Interviewer: The target is RNA 2',3'-cyclic phosphodiesterase from Natronomonas: MRLFVSVDLGGLGKEIDRLQAPLAELSGLRLTDSADAHVTMKFLGDGDHDLDALSDAIDAAIDEADVGAFEATFDRVGAFPSTAYIRVVWLGVGRGAEPLTALHRRLEAETTALGYDAESHEFTPHVTLARMEHAAAKADVQAFLREDPPEVGPVHIDELRLKESTLTGDGPTYRTVARFGL

The starting design is a 72-residue minibinder: QKRFDPSLLPEERQAAIFAFYRELSRERGSPLSLAEFLAYLGPDDARFVLEDARRFDPTEAEFVAAMASFGQ

A model of the two together, with the target as the first chain:
């Protein structure tokens, strides 16, 4: 079971479709399904998970972060691992980055106490727009990355989800395992 | 030699391999060169790393920098 903690953004599908439109024409890009739009808060990996212990850890992380429900906007684009080495094209968070980061830090602390791998680096809250299969369109993607997108949102964020991902020939599919109110 | 699941999406496999690089670099207390790092990988994962670098066209410096810093 491959698990991760997420903030789901399925209500932003049309706005994300508009942002993805210039990428749809580019060779070697696979667009994510905008209906599955989310911010990954913590990747937990594949394995046998203690779902009760995870649920308790997520509840504790929410309590410790003490951020409550908040508004978020998305106002930038970027690439992973870098703009010179592009595998993933993403939409970055503007307003709401602070509460997302606070939640991530608490999730990190609670899940590493359970034995999950630590992330030792900066958290970049983001929504994946596309995955590159090869670099044929690298220059065109770099041109896309130089333009500021229209602001997306605001969106009301009032829960985290524990989600399963399943790899298929057409990319990952997702299932909600549990929900956690902020 | 550490082995990685070849059925992952390529970017997920890369992220797992880069996390392993950061773990090794942390334990050593200094960065590894690409050649040093490849020696910790099985042949299939080393091939994946090298073919990925050729396909996505980073310089060696850009590739090493990405391994050292890539994360959520």
């Amino acid at each position: 079971m491959r698990l991760f903690v997420s903030v789901d953004l399925g209500g932003l599908g049309k706005e994300i479709d508009r942002l993805q439109a210039p990428l749809a024409e580019l060779s070697g890009l696979r667009l994510t399904d905008s209906a599955d739009a989310h911010v990954t808060m913590k990747f937990l990996g594949d394995g046998d998970h203690d779902l009760d212990a995870l649920s308790d850890a997520i509840d504790a992380a929410i309590d410790e972060a003490d951020v409550g429900a908040f508004e978020a906007t998305f106002d930038r684009v970027g690439a992973f691992p870098s703009t010179a080495y592009i595998r993933v094209v993403w939409l970055g968070v503007g307003r709401g980055a602070e509460p997302l980061t606070a939640l991530h830090r608490r999730l990190e602390a609670e899940t590493t106490a359970l034995g999950y791998d630590a992330e030792s680096h900066e958290f970049t809250p983001h929504v994946t727009l596309a995955r590159m299969e090869h670099a044929a369109a690298k220059a065109d993607v770099q041109a896309f990355l130089r333009e500021d997108p229209p602001e997306v949102g605001p969106v009301h964020i009032d829960e985290l989800r524990l989600k399963e991902s399943t790899l298929t020939g057409d990319g990952p599919t997702y299932r909600t395992v549990a929900r956690f109110g902020l | 030699q550490k082995r990685f699941d070849p059925s992952l999406l390529p970017e997920e496999r890369q992220a797992a391999i880069f996390a392993f690089y950061r773990e090794l670099s942390r334990e050593r207390g200094s960065p590894l060169s690409l050649a040093e790092f490849l020696a910790y990988l099985g042949p299939d994962d080393a091939r994946f790393v090298l073919e990925d670098a050729r396909r996505f066209d980073p310089t060696e410096a850009e590739f090493v920098a990405a391994m050292a810093s890539f994360g959520q």

What is the site like?

Designer: The target's strands present aromatic F43, F80 and Y85 alongside positively charged R2, R87 and R131. Neighbouring loops supply P81 and the stretch from E133 to A135. Every structure and outcome here is a computed prediction, with no assay behind it.

Interviewer: Take the binder's S to W at position 7 and Q to W at position 14. Loop residue S7 grazes target L167, while Q14, in helix 1, hydrogen-bonds to target Y85 and rests against R87. Beneficial, detrimental or neutral?

Designer: Detrimental, by prediction, and the variant has no reliable pose. Tryptophan may be too bulky at either position. The starting sequence remains our working design.

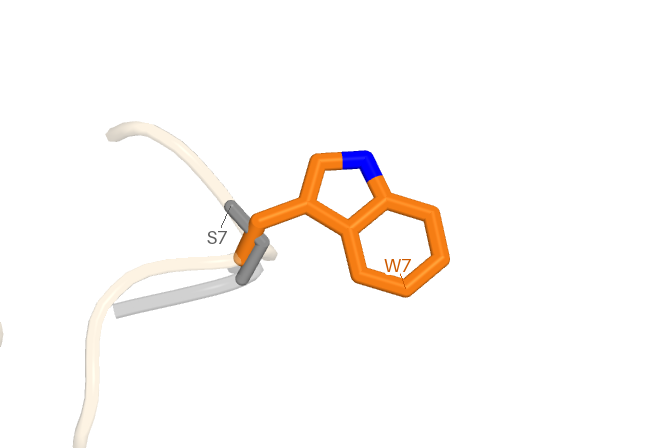
S to W at position 7, overlaid on the earlier pose with no target residue near enough to draw; close-ups show old side chains gray, new ones orange and target residues blue. These views use one predicted model apiece and draw its polar contacts as dashes; some don't hold up in repeat predictions, and the text doesn't count them.

Interviewer: Consider E to D at position 12, F to D at position 56 and P to A at position 58. E12 forms a salt bridge with target R2. F56, in helix 3, lies against target Y85, R87 and M132 through H134, and loop residue P58 meets Y85. What does this do to binding?

Designer: It weakens predicted binding, leaving the placement uncertain. Trading a broadly contacting ring for a small charged group seems costly, though the shorter acid at 12 or lost proline could contribute.

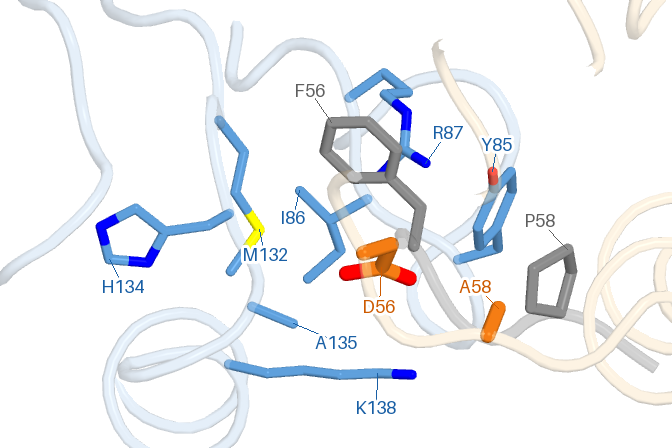
F to D at position 56 and P to A at position 58, with target Y85, R87, M132 and H134.

Interviewer: What do F to N at position 63 and F to Y at position 70 do to affinity? F63, in helix 4, leans on target Y85, and loop residue F70 on target F80 and P81.

Designer: They lower predicted affinity, and no convincing pose emerges. Both swaps put polar groups into nonpolar contacts, where shedding water may go unrewarded.

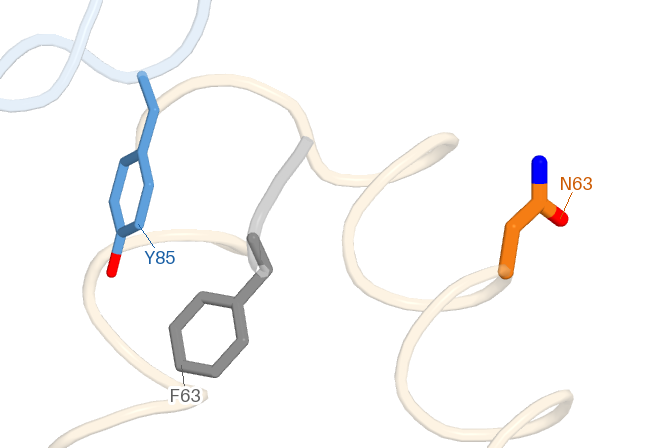
F to N at position 63, overlaid on the earlier pose beside target Y85.

Interviewer: How does a variant with E to I at position 12 and F to Y at position 48 compare with the working design? E12 pairs with target R2, while F48, in helix 3, has no lasting target contact.

Designer: It falls short in the predictions, without a dependable pose. Isoleucine cannot form the salt bridge, a plausible cause, but the tyrosine might also disturb the binder itself.

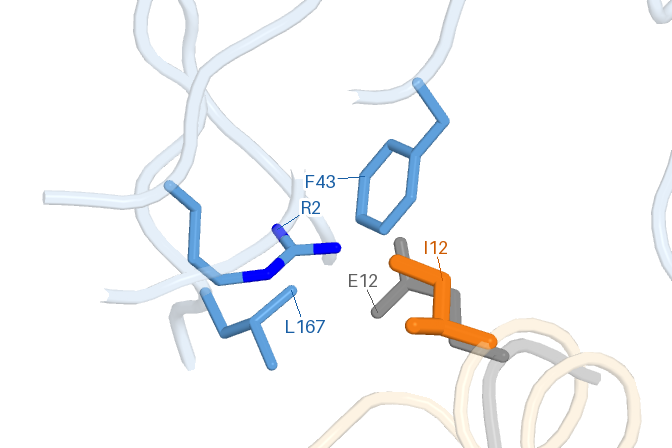
E to I at position 12, overlaid on the earlier pose near target R2, F43 and L167.

Interviewer: What happens with Q to S at position 14 alone, where the glutamine meets target Y85 and R87?

Designer: Predicted binding gets weaker, and the pose becomes uncertain. This time one swap is responsible. Serine can hydrogen-bond, but is probably too short to fill the space glutamine occupies.

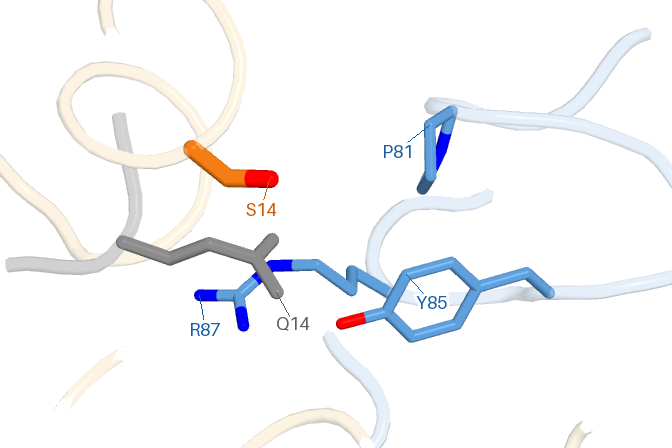
Q to S at position 14, with target P81, Y85 and R87.

Interviewer: Now R to I at position 22, D to R at position 52 and G to A at position 71. R22 brushes target H121, and G71 has no steady partner. D52, in helix 3, hydrogen-bonds to target Y85 and forms a salt bridge with R87. Which label fits?

Designer: Detrimental is the prediction, with no trustworthy pose. I suspect the charge reversal, which would set an arginine against target R87, although it isn't isolated.

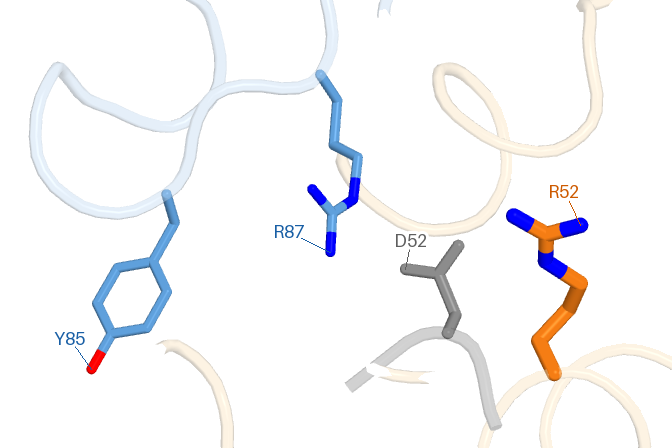
D to R at position 52, with target Y85 and R87.

Interviewer: Binder D57 sits in a loop, just grazing target K138. What does D to E at position 57 do to binding?

Designer: It strengthens predicted binding, so this becomes the working design. E57 has no steady target contact, but binder S7 now lies against target D46 and hydrogen-bonds to its backbone. The binder may settle differently; the local contacts don't explain the gain.

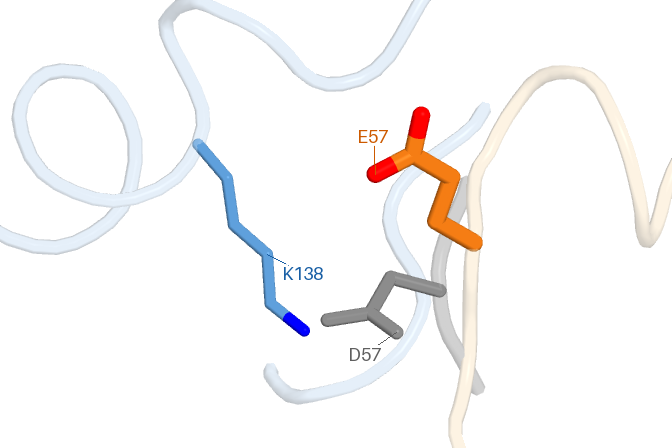
D to E at position 57, with target K138.

Interviewer: On that background, combine Q to S at position 14 with F to Y at position 48. Q14 now touches target P81 and hydrogen-bonds to Y85, while F48 still has no steady partner. What happens to affinity?

Designer: Predicted affinity drops sharply, with no credible pose. That fits serine being too small at 14, though the tyrosine's share is unknown.

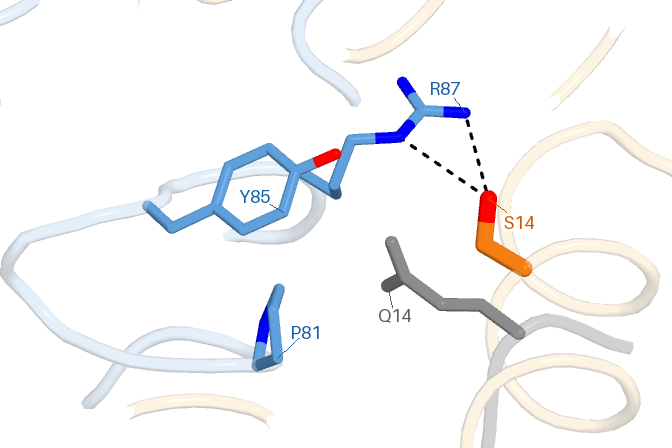
Q to S at position 14, with target P81, Y85 and R87.

Interviewer: Take S to A at position 25, R to A at position 47 and F to V at position 63. S25 in helix 1 and R47 in helix 3 make no steady target contacts, and F63 leans on target Y85. How does this variant compare?

Designer: It outperforms the working design in the predictions and replaces it. V63 still meets Y85, and neither alanine engages the target. Binder E11 gains a salt bridge with target R87, and E57 reaches target A135. Binder S7 loses D46, and the binder's E62 loses a salt bridge with K138. Set beside the asparagine variant, this suggests that nonpolar character matters more than a ring at 63, though no single swap can take credit.

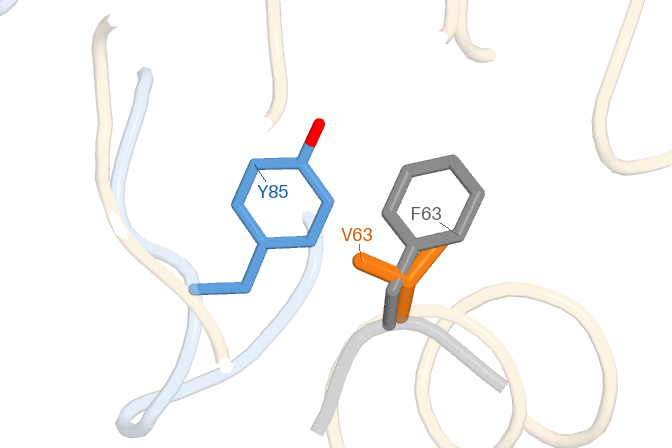
F to V at position 63, with target Y85.

Interviewer: What if we go with F to V at position 18 and F to L at position 56? F18, in helix 1, lies against target P81 and Y85, and F56 spans Y85, R87 and M132 through H134.

Designer: Modelled binding gets much weaker, and the placement is unreliable. Both replacements are nonpolar, so one or both positions probably need phenylalanine's size and flat face.

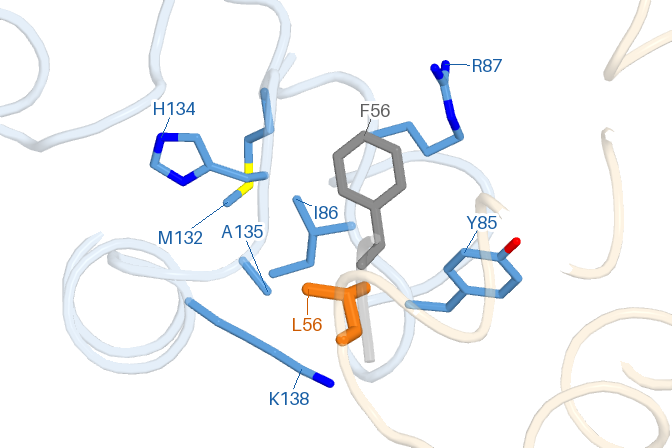
F to L at position 56, overlaid on the earlier pose among target Y85, R87, M132 and H134.

Interviewer: How would you label P to A at position 10, E to W at position 12 and D to T at position 52? P10 skims target R87, E12 pairs with R2 and touches F43, and D52 holds Y85 and R87.

Designer: Strongly detrimental, as computed, with no firm pose. Removing the acids that pair with target arginines is the likeliest reason, though tryptophan's bulk or the lost proline may matter.

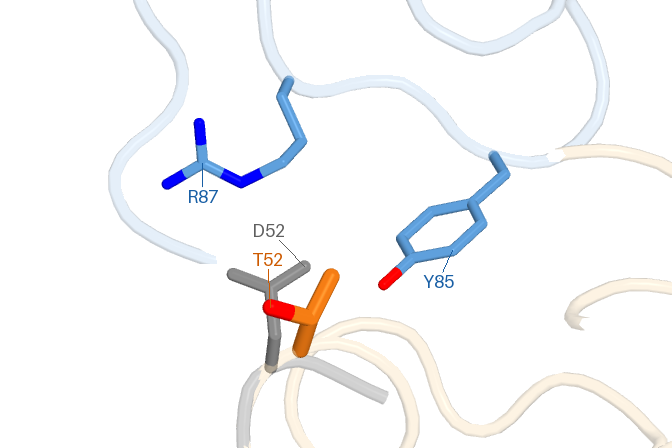
D to T at position 52, overlaid on the earlier pose beside target Y85 and R87.

Interviewer: What do Q to L at position 14 and A to M at position 53 do to binding? Q14 touches target P81 and R87 and hydrogen-bonds to Y85. A53, in helix 3, only brushes Y85.

Designer: They strengthen predicted binding, and both enter the working design. L14 gives up the hydrogen bond but nestles against target F80, P81, Y85 and R87, while M53 still only grazes Y85. Binder E11 and A15 gain contact with target F80, and binder F70 trades P81 for H121. E11 loses its bridge to R87, and E12 leaves F43. Leucine plausibly suits this largely nonpolar patch, being larger than serine and smaller than tryptophan, but methionine may contribute.

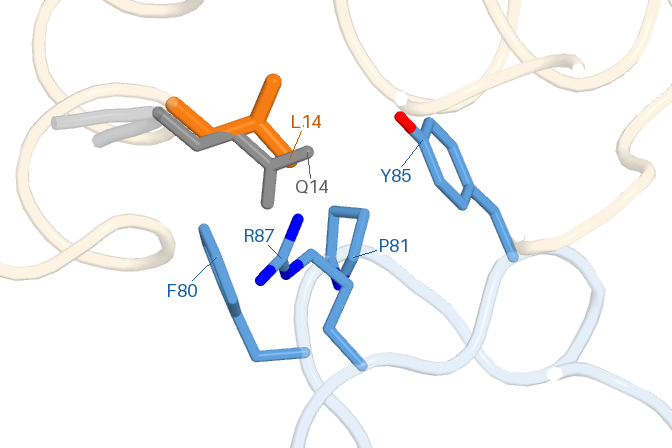
Q to L at position 14, with target F80, P81, Y85 and R87.

Interviewer: Binder A35, in helix 2, has no steady target contact. What does A to E at position 35 do to affinity?

Designer: Nothing meaningful; predicted affinity holds steady, and the swap isn't kept. E35 also stays clear of the target, which probably explains the tolerance. Binder L9 picks up target P172, without evident benefit.

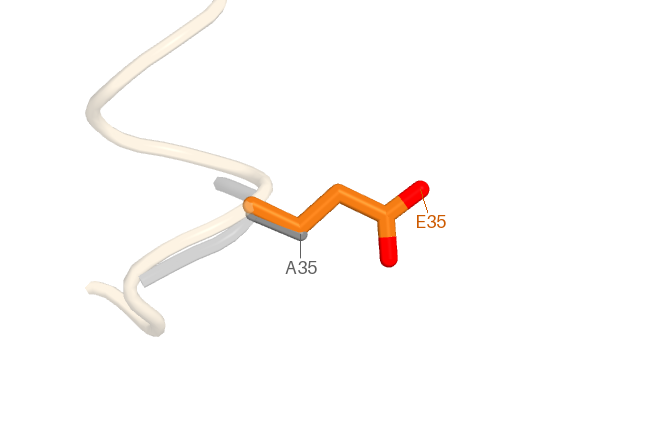
A to E at position 35, with no target residue near enough to draw.

Interviewer: How does A to E at position 35 compare when joined by E to D at position 51, in helix 3? Neither original residue holds on to the target.

Designer: It closely matches the working design in the predictions, so we carry neither forward. Neither new residue engages the target, and aspartate preserves the charge at 51, presumably disturbing little.

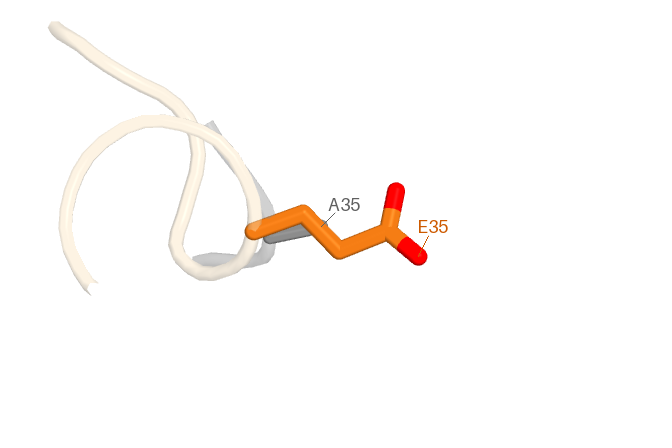
A to E at position 35, again with no target residue near enough to draw.

Interviewer: What happens with E to H at position 11, F to W at position 56 and A to S at position 66? E11 touches target F80 and V88 and forms a salt bridge with R131. F56 retains its broad contact, and A66 skims target P81, S82 and Y85.

Designer: Predicted binding gets far weaker, with no pose to rely on. Histidine gives up the negative charge, tryptophan may crowd its site, and serine adds polarity. Any could contribute.

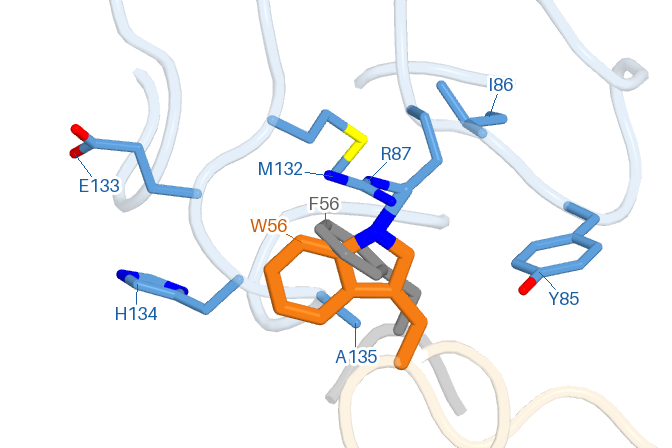
F to W at position 56, with target Y85, R87 and M132 through A135.

Interviewer: Which design comes out best overall?

Designer: The one carrying L14, A25, A47, M53, E57 and V63. It is predicted to bind far better than the start, with a confidently modelled interface: QKRFDPSLLPEERLAAIFAFYRELARERGSPLSLAEFLAYLGPDDAAFVLEDMRRFEPTEAEVVAAMASFGQ

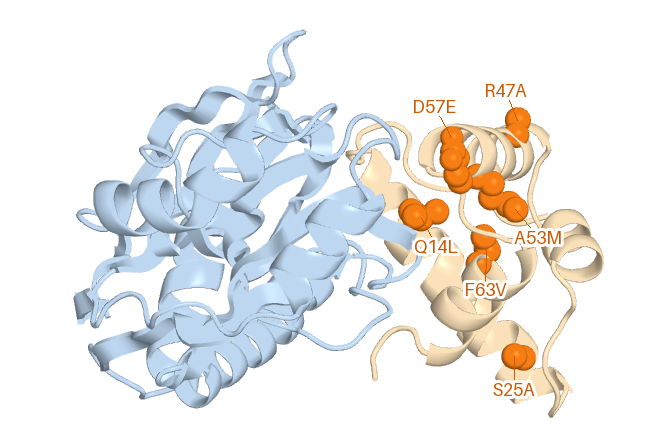
The final complex, with target pale blue, binder pale orange and side chains that differ from the start as orange spheres.

Interviewer: What does this target want from a binder?

Designer: The predictions favor nonpolar cover for target F80, P81 and Y85: leucine at binder position 14, phenylalanines at 18 and 70, and a nonpolar residue at 63, where valine suffices. Binder F56 extends that cover to R87 and M132 through H134. They also favor acids facing the target's arginines, with binder E11 at R131, E12 at R2 and D52 at R87. Glutamate beats aspartate at 57 for unclear reasons, while 35 and 51 tolerate the swaps tried.

They argue against serine at 14, and against replacing F56 or those arginine-facing acids, although the case for keeping these rests on variants with several swaps at once.